# Mutations in a nanobody designed against the ProP effector

The target was the ProP effector of Escherichia coli.

Target sequence: MTKRQRKNRKRINRLVEHWPELFNREKIQPLKVEIPNDLIQDIAIRELAFGAGALRAAVASYVQSPRYYRALMAGGARYDLKGQPCGKVTPQEQKEAETRLMVLNDRQKARKPR

Starting nanobody, numbered sequentially along the chain: EVQLVESGGGLVQPGGSLRLSCAASGFTFSKYWMSWVRQAPGKGLEWVAVISQDGSDKDYVDSVKGRFTISRDNAKKSLYLQMNSLRAEDTAVYYCARDPLWFLLSGDADLFVRGQGTLVTVSS

Predicted starting complex, target first:
């Protein structure tokens, strides 16, 4: 396991620990678009030791992944902190997620000189 | 209408300093994380720095840590980037943006709210 993979795993583990109704390693789901604001508010209400910079990094690790892009491509509902449906992934958002997955795959290929 | 207007770019020698400013309007500035992103000639967008709503948390891309400082003034609805010890590789168009995490979450390019940019050229 690389250092980057270990760091991303720790970041996602903190999300699962504090919001298990939304974050689950077995089921990656589209998130409410404004979820970072809800998370910050919940951190303040519950007085969690979770700084905003660490939170941003953790959410970014979750959403900048092939699994999240595939979840968006599948469409369907978006989910809030309580795991409740709150909006839908639009066809445009599905298409853009496909483009992001293609770009990520192309970057992996381009890392090997030929 | 949501607007972000950058200023303060220009030509500077390596080792020099610039201070970029961004004036925000049309939204509740203090409710958003704000970022600077940049685009070097012929390259894609690179996130540079982020600041939380009240300014208490900041983060930077490794290549600028120790040289750049992001700050904000919520009363003036303004975002700033102090750039010190500038290098040729810092040459780019710099954009003020609501933090792109929202864009990454949604997949909707319309949620990527940024200005038109200000050019920084570091000439050796």
């Amino acid at each position: 396991m690389t250092k980057r993979q270990r760091k991303n795993r720790k970041r996602i583990n903190r999300l699962v620990e504090h919001w298990p109704e939304l974050f689950n390693r077995e089921k990656i789901q589209p998130l409410k678009v404004e979820i970072p604001n809800d998370l910050i508010q919940d951190i303040a209400i519950r007085e969690l030791a979770f700084g905003a910079g660490a939170l941003r990094a953790a959410v970014a690790s979750y959403v900048q992944s092939p699994r999240y892009y595939r979840a968006l491509m599948a469409g369907g509902a978006r989910y809030d902190l309580k795991g409740q449906p709150c909006g839908k992934v639009t066809p445009q958002e599905q298409k853009e997620a496909e483009t992001r997955l293609m770009v990520l795959n192309d970057r992996q290929k381009a890392r090997k000189p030929r | 209408e949501v607007q972000l207007v950058e200023s303060g770019g220009g030509l500077v020698q390596p080792g020099g300093s610039l201070r970029l400013s961004c004036a925000a309007s049309g939204f509740t500035f203090s409710k958003y994380w704000m970022s600077w992103v940049r685009q070097a000639p012929g390259k894609g967008l690179e996130w540079v720095a982020v600041i939380s709503q009240d300014g208490s948390d900041k983060d930077y891309v490794d290549s600028v840590k120790g040289r750049f400082t992001i700050s904000r003034d919520n009363a003036k609805k303004s975002l700033y980037l102090q750039m010190n010890s500038l290098r040729a590789e810092d040459t780019a168009v710099y954009y003020c943006a609501r933090d792109p995490l929202w864009f990454l979450l949604s997949g909707d390019a319309d949620l990527f709210v940024r200005g038109q940019g200000t050019l920084v050229t570091v000439s050796s």

All structures and effects described here were predicted, and none came from a binding measurement.

## The CDR3 loop

In round 1, the binder carrying D108S was predicted to bind better than the starting design. Asp108 in CDR3 had rested against target Glu93, bringing like charges together, whereas serine only grazed target Glu96 and Arg100. Relief of that repulsion probably helped. Elsewhere, binder Trp33 gained a hydrogen bond to target Asn37, while binder Gln53 and Asp57 settled against target Asn37 and Ile40, respectively. This variant became the running best.

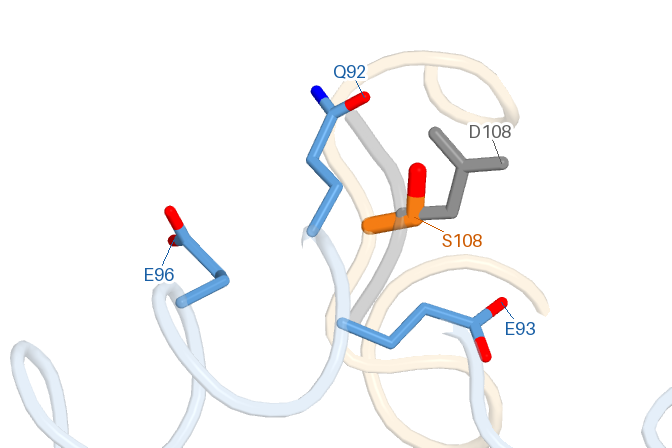
D108S is shown with the old side chain in gray, the new one in orange, and target Gln92, Glu93 and Glu96 in blue. Each close-up shows one of several predicted models, with close polar atoms joined by dashes; the text goes by what most predictions agree on, which may be fewer bonds.

In round 2, predicted binding by the L105I variant surpassed that of the running best. Isoleucine retained leucine's packing against target Leu31, Val33, Pro36 and Val59 and the backbone hydrogen bonds to target Tyr68 and Arg78, but gave up target Ile35. Its branching near the backbone may have suited this hydrophobic pocket, although the contacts alone did not explain the gain. The mutation was kept.

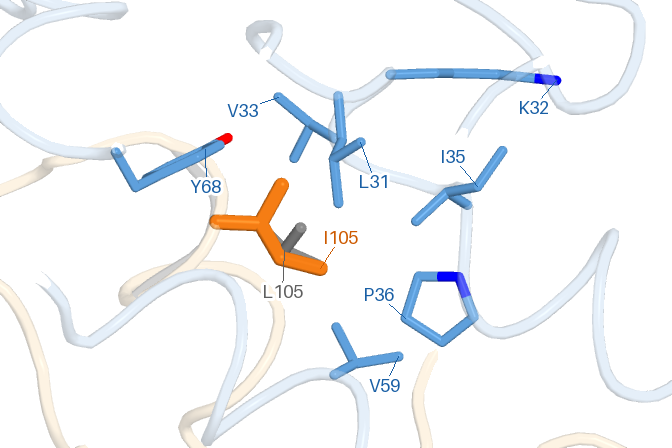
L105I is shown with target Leu31, Val33, Ile35, Pro36, Val59 and Tyr68.

Relative to the running best, G107L in round 3 gave a roughly equivalent binder in the prediction. Glycine had only brushed the target, while leucine lay against target Tyr69, Leu72, Glu96, Ala97 and Arg100. Binder Ser108 gained contact with target Glu93, but binder Trp102 lost its packing against target Glu34, so gains and losses may have cancelled. The running best stayed as it was.

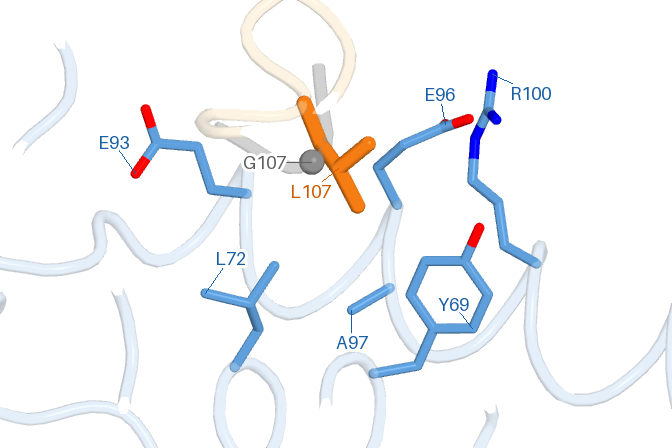
G107L is shown with target Tyr69, Leu72, Glu93, Glu96, Ala97 and Arg100.

Carrying L101F in round 4, the binder was impaired in modelled binding compared with the running best. Leu101 had fitted among target Pro36, Arg56, Val59 and Ala60, and phenylalanine kept all of these except Ala60. A larger, flat ring probably matched this space less well than a branched aliphatic chain. Leucine was retained.

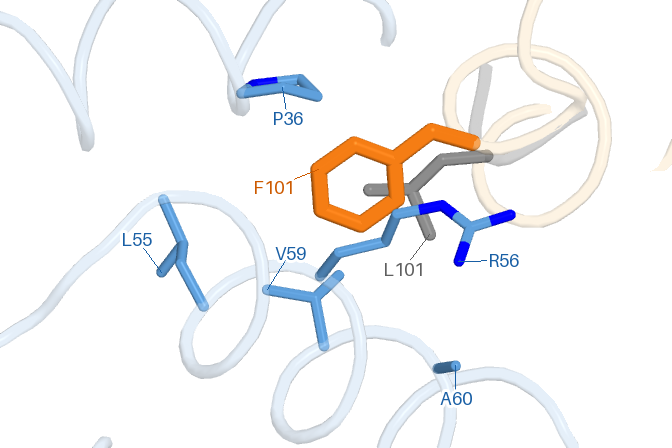
L101F is shown with target Pro36, Leu55, Arg56, Val59 and Ala60.

In round 5, computed binding by the L101Y variant trailed far behind that of the running best. The variant could not be placed reliably on the target, so its contacts were unknown. Tyrosine may have compounded the poor fit of a ring by bringing a hydroxyl into leucine's largely nonpolar site. The mutation was discarded.

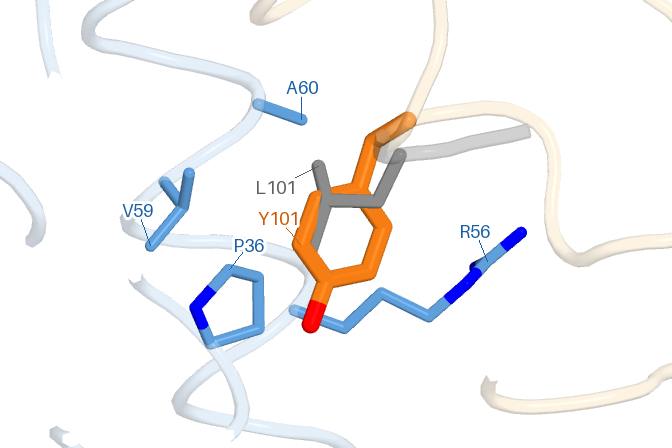
L101Y is shown with target Pro36, Arg56, Val59 and Ala60.

In round 6, L104S made the nanobody a poorer predicted binder than the running best. Serine kept leucine's contact with target Gln64 and added a hydrogen bond to it. Binder Gln53 also gained a hydrogen bond to target Asn37 and binder Ile105 reached target Val63, but binder Leu101 lost target Pro36. The new interactions apparently did not make up for leucine's bulk, and Leu104 stayed.

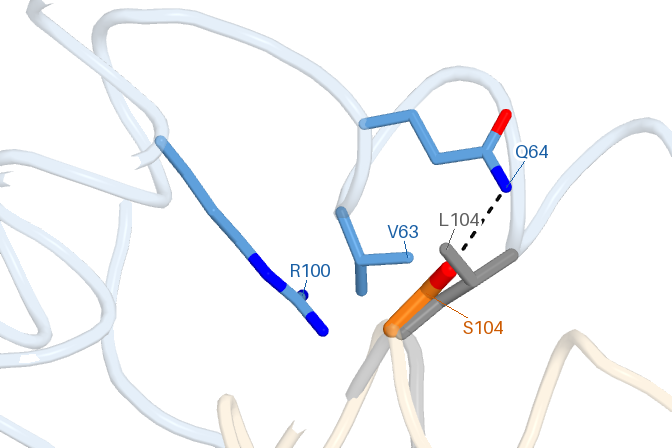
L104S is shown with target Val63, Gln64 and Arg100.

## Around target Arg56

With D99E in round 7, the binder was expected to bind more weakly than the running best. Glutamate at this CDR3 position preserved aspartate's packing and salt bridge with target Arg56, but binder Trp33 no longer lay against that arginine. The extra methylene may have disturbed the surrounding fit even though the charges still paired. Aspartate was retained.

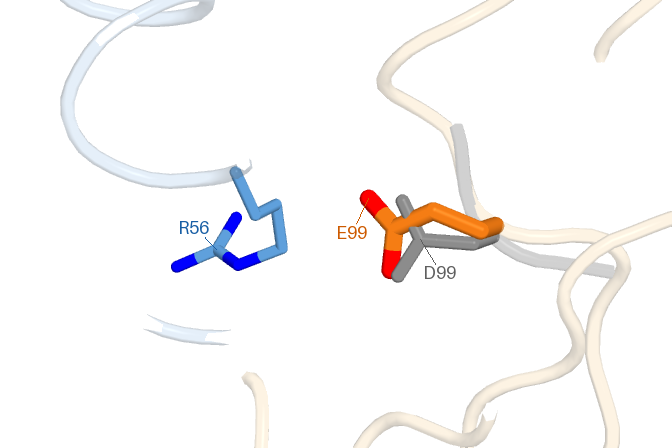
D99E is shown with target Arg56.

In round 8, predicted binding by the V50A variant fell far below that of the running best. Val50 in CDR2 had pressed against target Arg56, which alanine scarcely reached. Binder Lys31 lost a salt bridge to target Glu34, and binder Trp33 lost both its packing against target Pro36 and its hydrogen bond to target Asn37. Valine therefore seemed to help seat CDR1 as well, and it was kept.

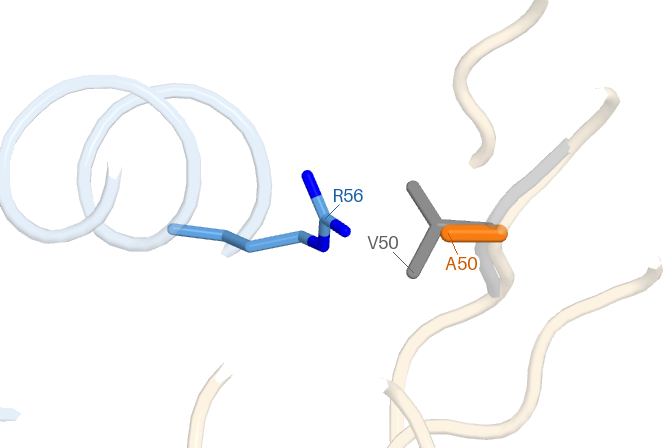
V50A is shown with target Arg56, with the old binder laid onto the new pose.

## Contacts made by CDR3 and CDR1

Relative to the running best, I105F in round 9 gave a much poorer binder in the prediction. No dependable model of the complex emerged. Ile105 had combined hydrophobic packing with backbone hydrogen bonds to target Tyr68 and Arg78, and a pocket that accepted leucine and isoleucine was plausibly too small for a phenyl ring. Isoleucine remained.

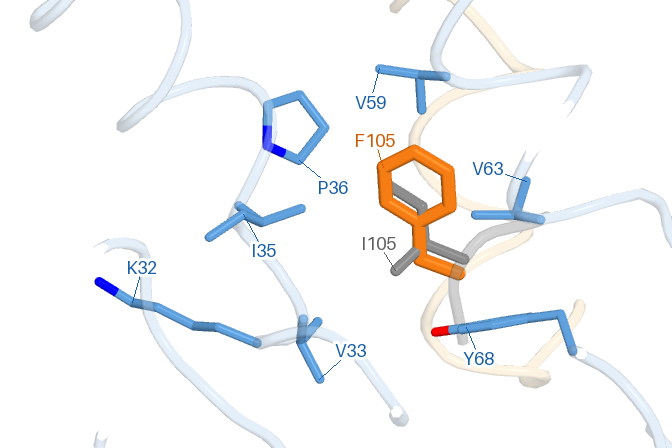
I105F is shown with target Val33, Ile35, Pro36, Val59, Val63 and Tyr68.

Carrying A109R in round 10, the binder was weaker in computed binding than the running best. This CDR3 position exchanged a backbone hydrogen bond to target Glu96 for a salt bridge with it, and binder Ser108 gained contact with target Glu93. However, binder Lys31 lost its salt bridge to target Glu34, and binder Gln53 and Asp57 lost their packing against target Asn37 and Ile40. The new charge pair may have shifted the binder at the expense of the other loops, and it was not adopted.

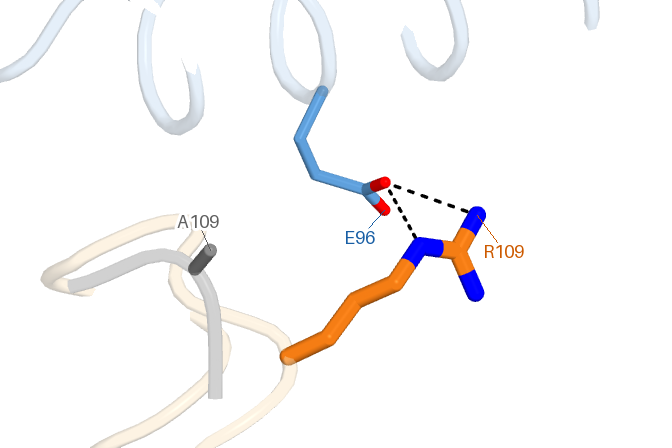
A109R is shown with target Glu96, with the old binder laid onto the new pose.

In round 11, modelled binding by the G107S variant trailed that of the running best. Where glycine had made only glancing contact, serine met target Glu96 and Ala97 and formed a hydrogen bond to target Arg100. Binder Ser108 gained target Glu93, but binder Gln53 and Asp57 again lost target Asn37 and Ile40. A small polar group perhaps offered too little to offset those losses and the removal of water from its hydroxyl. The mutation was dropped.

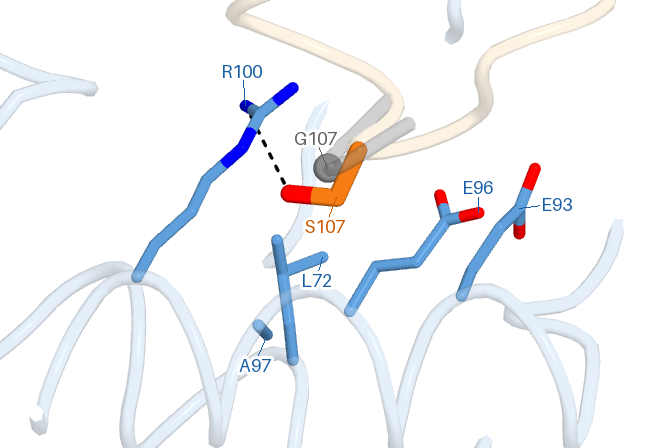
G107S is shown with target Leu72, Glu93, Glu96, Ala97 and Arg100.

In round 12, W33Y made the nanobody a far poorer predicted binder than the running best. Trp33 in CDR1 had covered target Pro36, Ile40, Ala52, Leu55 and Arg56 and formed a hydrogen bond to target Asn37. Tyrosine kept only Ile40 and Ala52. Binder Lys31, Gln53 and Asp57 also lost their respective contacts with target Glu34, Asn37 and Ile40. The broad indole appeared to anchor this region, and it was retained.

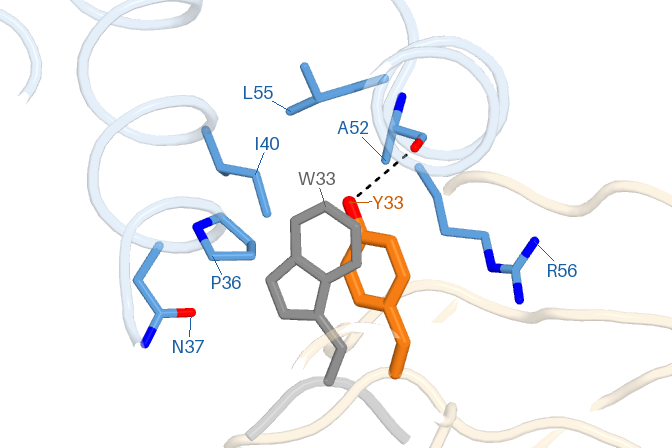
W33Y is shown with target Pro36, Asn37, Ile40, Ala52, Leu55 and Arg56.

With L104G in round 13, the binder was impaired in predicted binding relative to the running best. Glycine gave up leucine's contact with target Gln64 and only skimmed target Val63, Tyr68 and Arg100. As with serine here, binder Leu101 lost target Pro36, suggesting that Leu104 helped to position nearby CDR3 residues. Leucine was again kept.

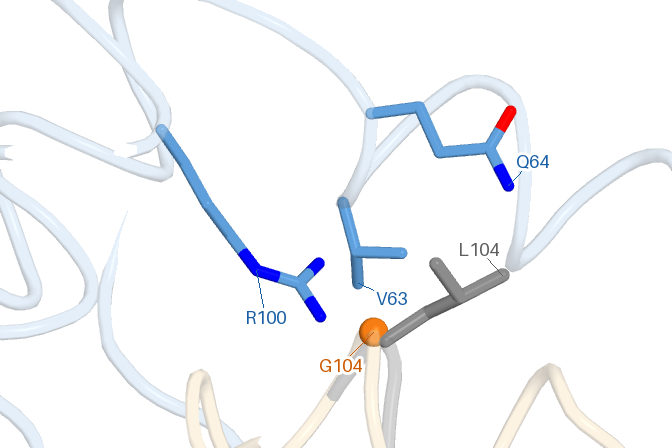
L104G is shown with target Val63, Gln64 and Arg100.

In round 14, computed binding by the S106D variant was far weaker than that of the running best. Aspartate preserved this CDR3 serine's packing against target Val33 and its backbone hydrogen bond to target Arg78, but placed a negative charge near target Glu93. Repulsion was the likely cause, as inferred for binder Asp108 in the starting design. Serine stayed.

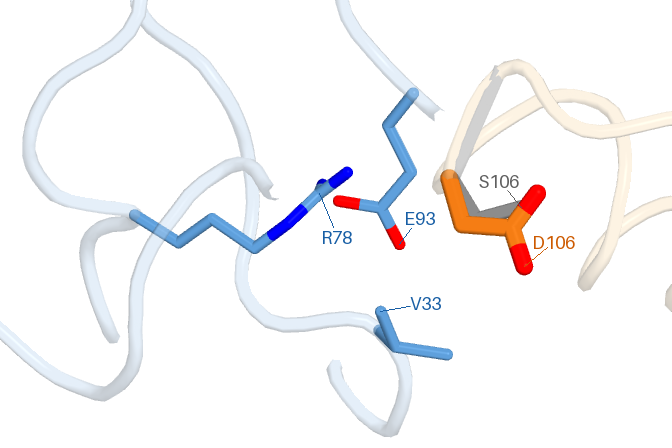
S106D is shown with target Val33, Arg78 and Glu93.

## CDR3 beside target Pro36 and the Glu93 helix

Relative to the running best, W102F in round 15 made the nanobody a better predicted binder. Trp102 had lain across target Val33, Glu34, Pro36 and Asn37, whereas phenylalanine touched only Glu34 and Pro36. The reduced contact did not explain the gain, though a smaller ring may have been easier to accommodate. The mutation was carried forward.

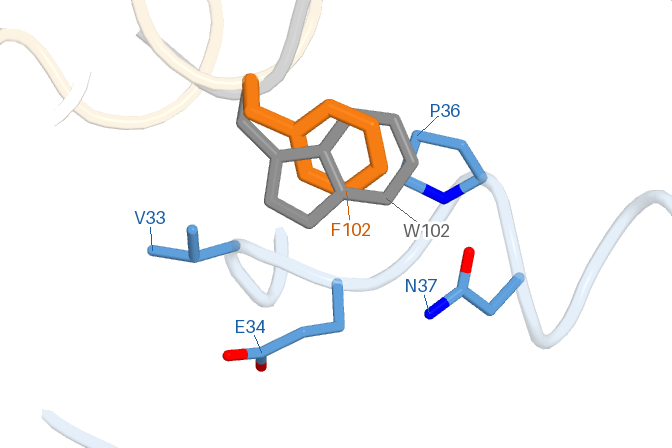
W102F is shown with target Val33, Glu34, Pro36 and Asn37.

Carrying G107L in round 16, now alongside Phe102, the binder was improved in modelled binding over the running best. Leucine again replaced glycine's faint contacts with packing against target Tyr69, Leu72, Glu96, Ala97 and Arg100, although binder Phe103 and Leu104 lost their backbone hydrogen bonds to that arginine. Unlike in round 3, binder residue 102 kept its contact with target Glu34, which may have let the added packing pay off. The mutation was kept.

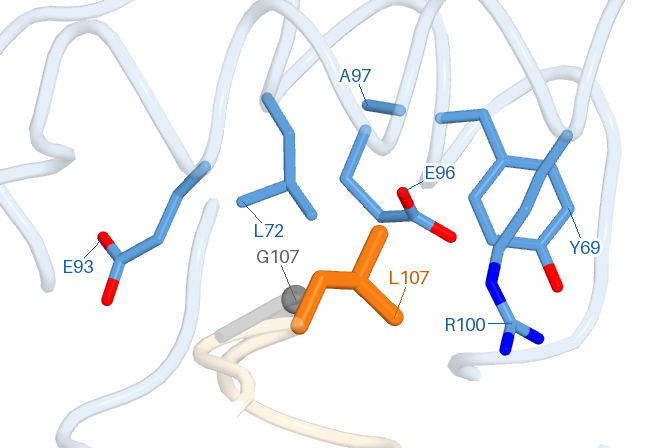
G107L is shown with target Tyr69, Leu72, Glu93, Glu96, Ala97 and Arg100.

In round 17, predicted binding by the S108P variant lagged far behind that of the running best. Serine had rested against target Glu93, while proline made only marginal contact with target Glu96. Proline restricts the backbone and lacks an amide hydrogen, so it may have strained the bound shape of CDR3. It was rejected.

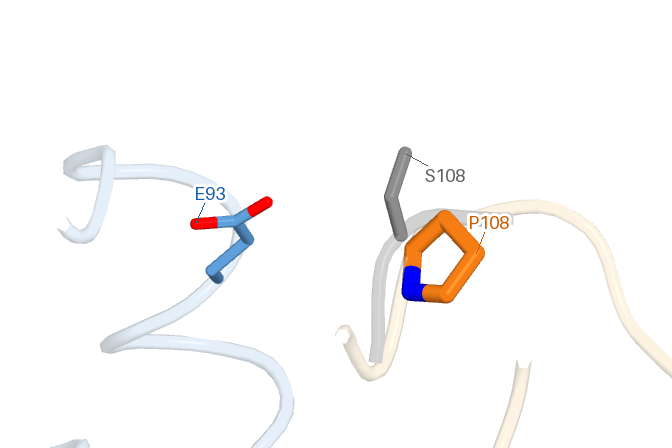
S108P is shown with target Glu93.

In round 18, S108K gave a binder predicted to be about equivalent to the running best. Lysine hardly reached target Glu93, against which serine had packed, and formed no salt bridge. Avoiding a negative charge here thus seemed to matter more than supplying a positive one. Serine was retained.

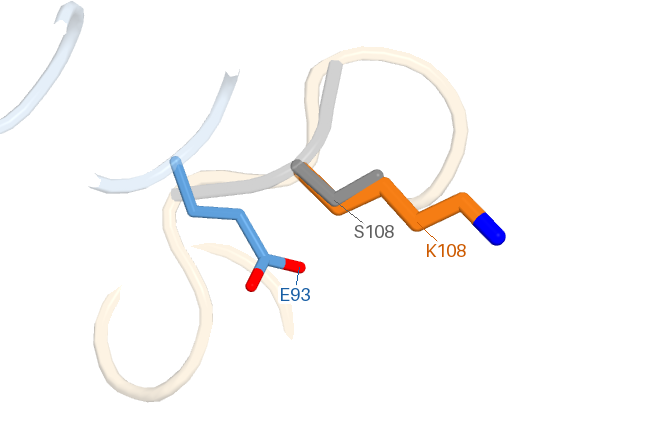
S108K is shown with target Glu93.

## The interface as a whole

The best design overall carried W102F/L105I/G107L/D108S, all in CDR3. It was predicted to bind far better than the starting nanobody, and its interface was modelled with confidence.

Final sequence: EVQLVESGGGLVQPGGSLRLSCAASGFTFSKYWMSWVRQAPGKGLEWVAVISQDGSDKDYVDSVKGRFTISRDNAKKSLYLQMNSLRAEDTAVYYCARDPLFFLISLSADLFVRGQGTLVTVSS

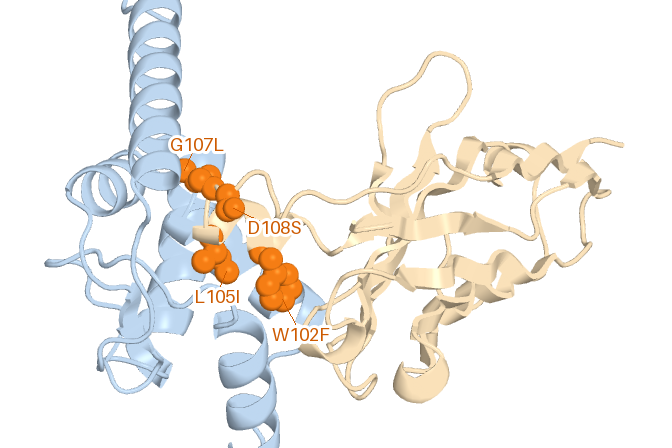
The final complex is shown with the target in pale blue, the binder in pale orange, and the side chains that differ from the start as orange spheres.

Around target Arg56, the predictions favored a binder with a broad tryptophan at position 33, a supporting valine at 50, a short acidic side chain at 99 and leucine at 101. Further along CDR3, they favored phenylalanine over tryptophan at 102, leucine at 104 against target Gln64, and isoleucine at 105 in the hydrophobic pocket, with backbone hydrogen bonds holding the loop to target Tyr68 and Arg78. Leucine at binder position 107 helped once Phe102 was present. Near target Glu93, neutral serine suited binder positions 106 and 108, and lysine was tolerated at 108.

The predictions disfavored aromatic rings at binder positions 101 and 105, smaller side chains at 33, 50 and 104, a longer acid at 99, negative charge at 106 or 108, and proline at 108. They also disfavored serine at 104 or 107 and arginine at 109, where a new hydrogen bond or salt bridge came with lost packing elsewhere in the interface.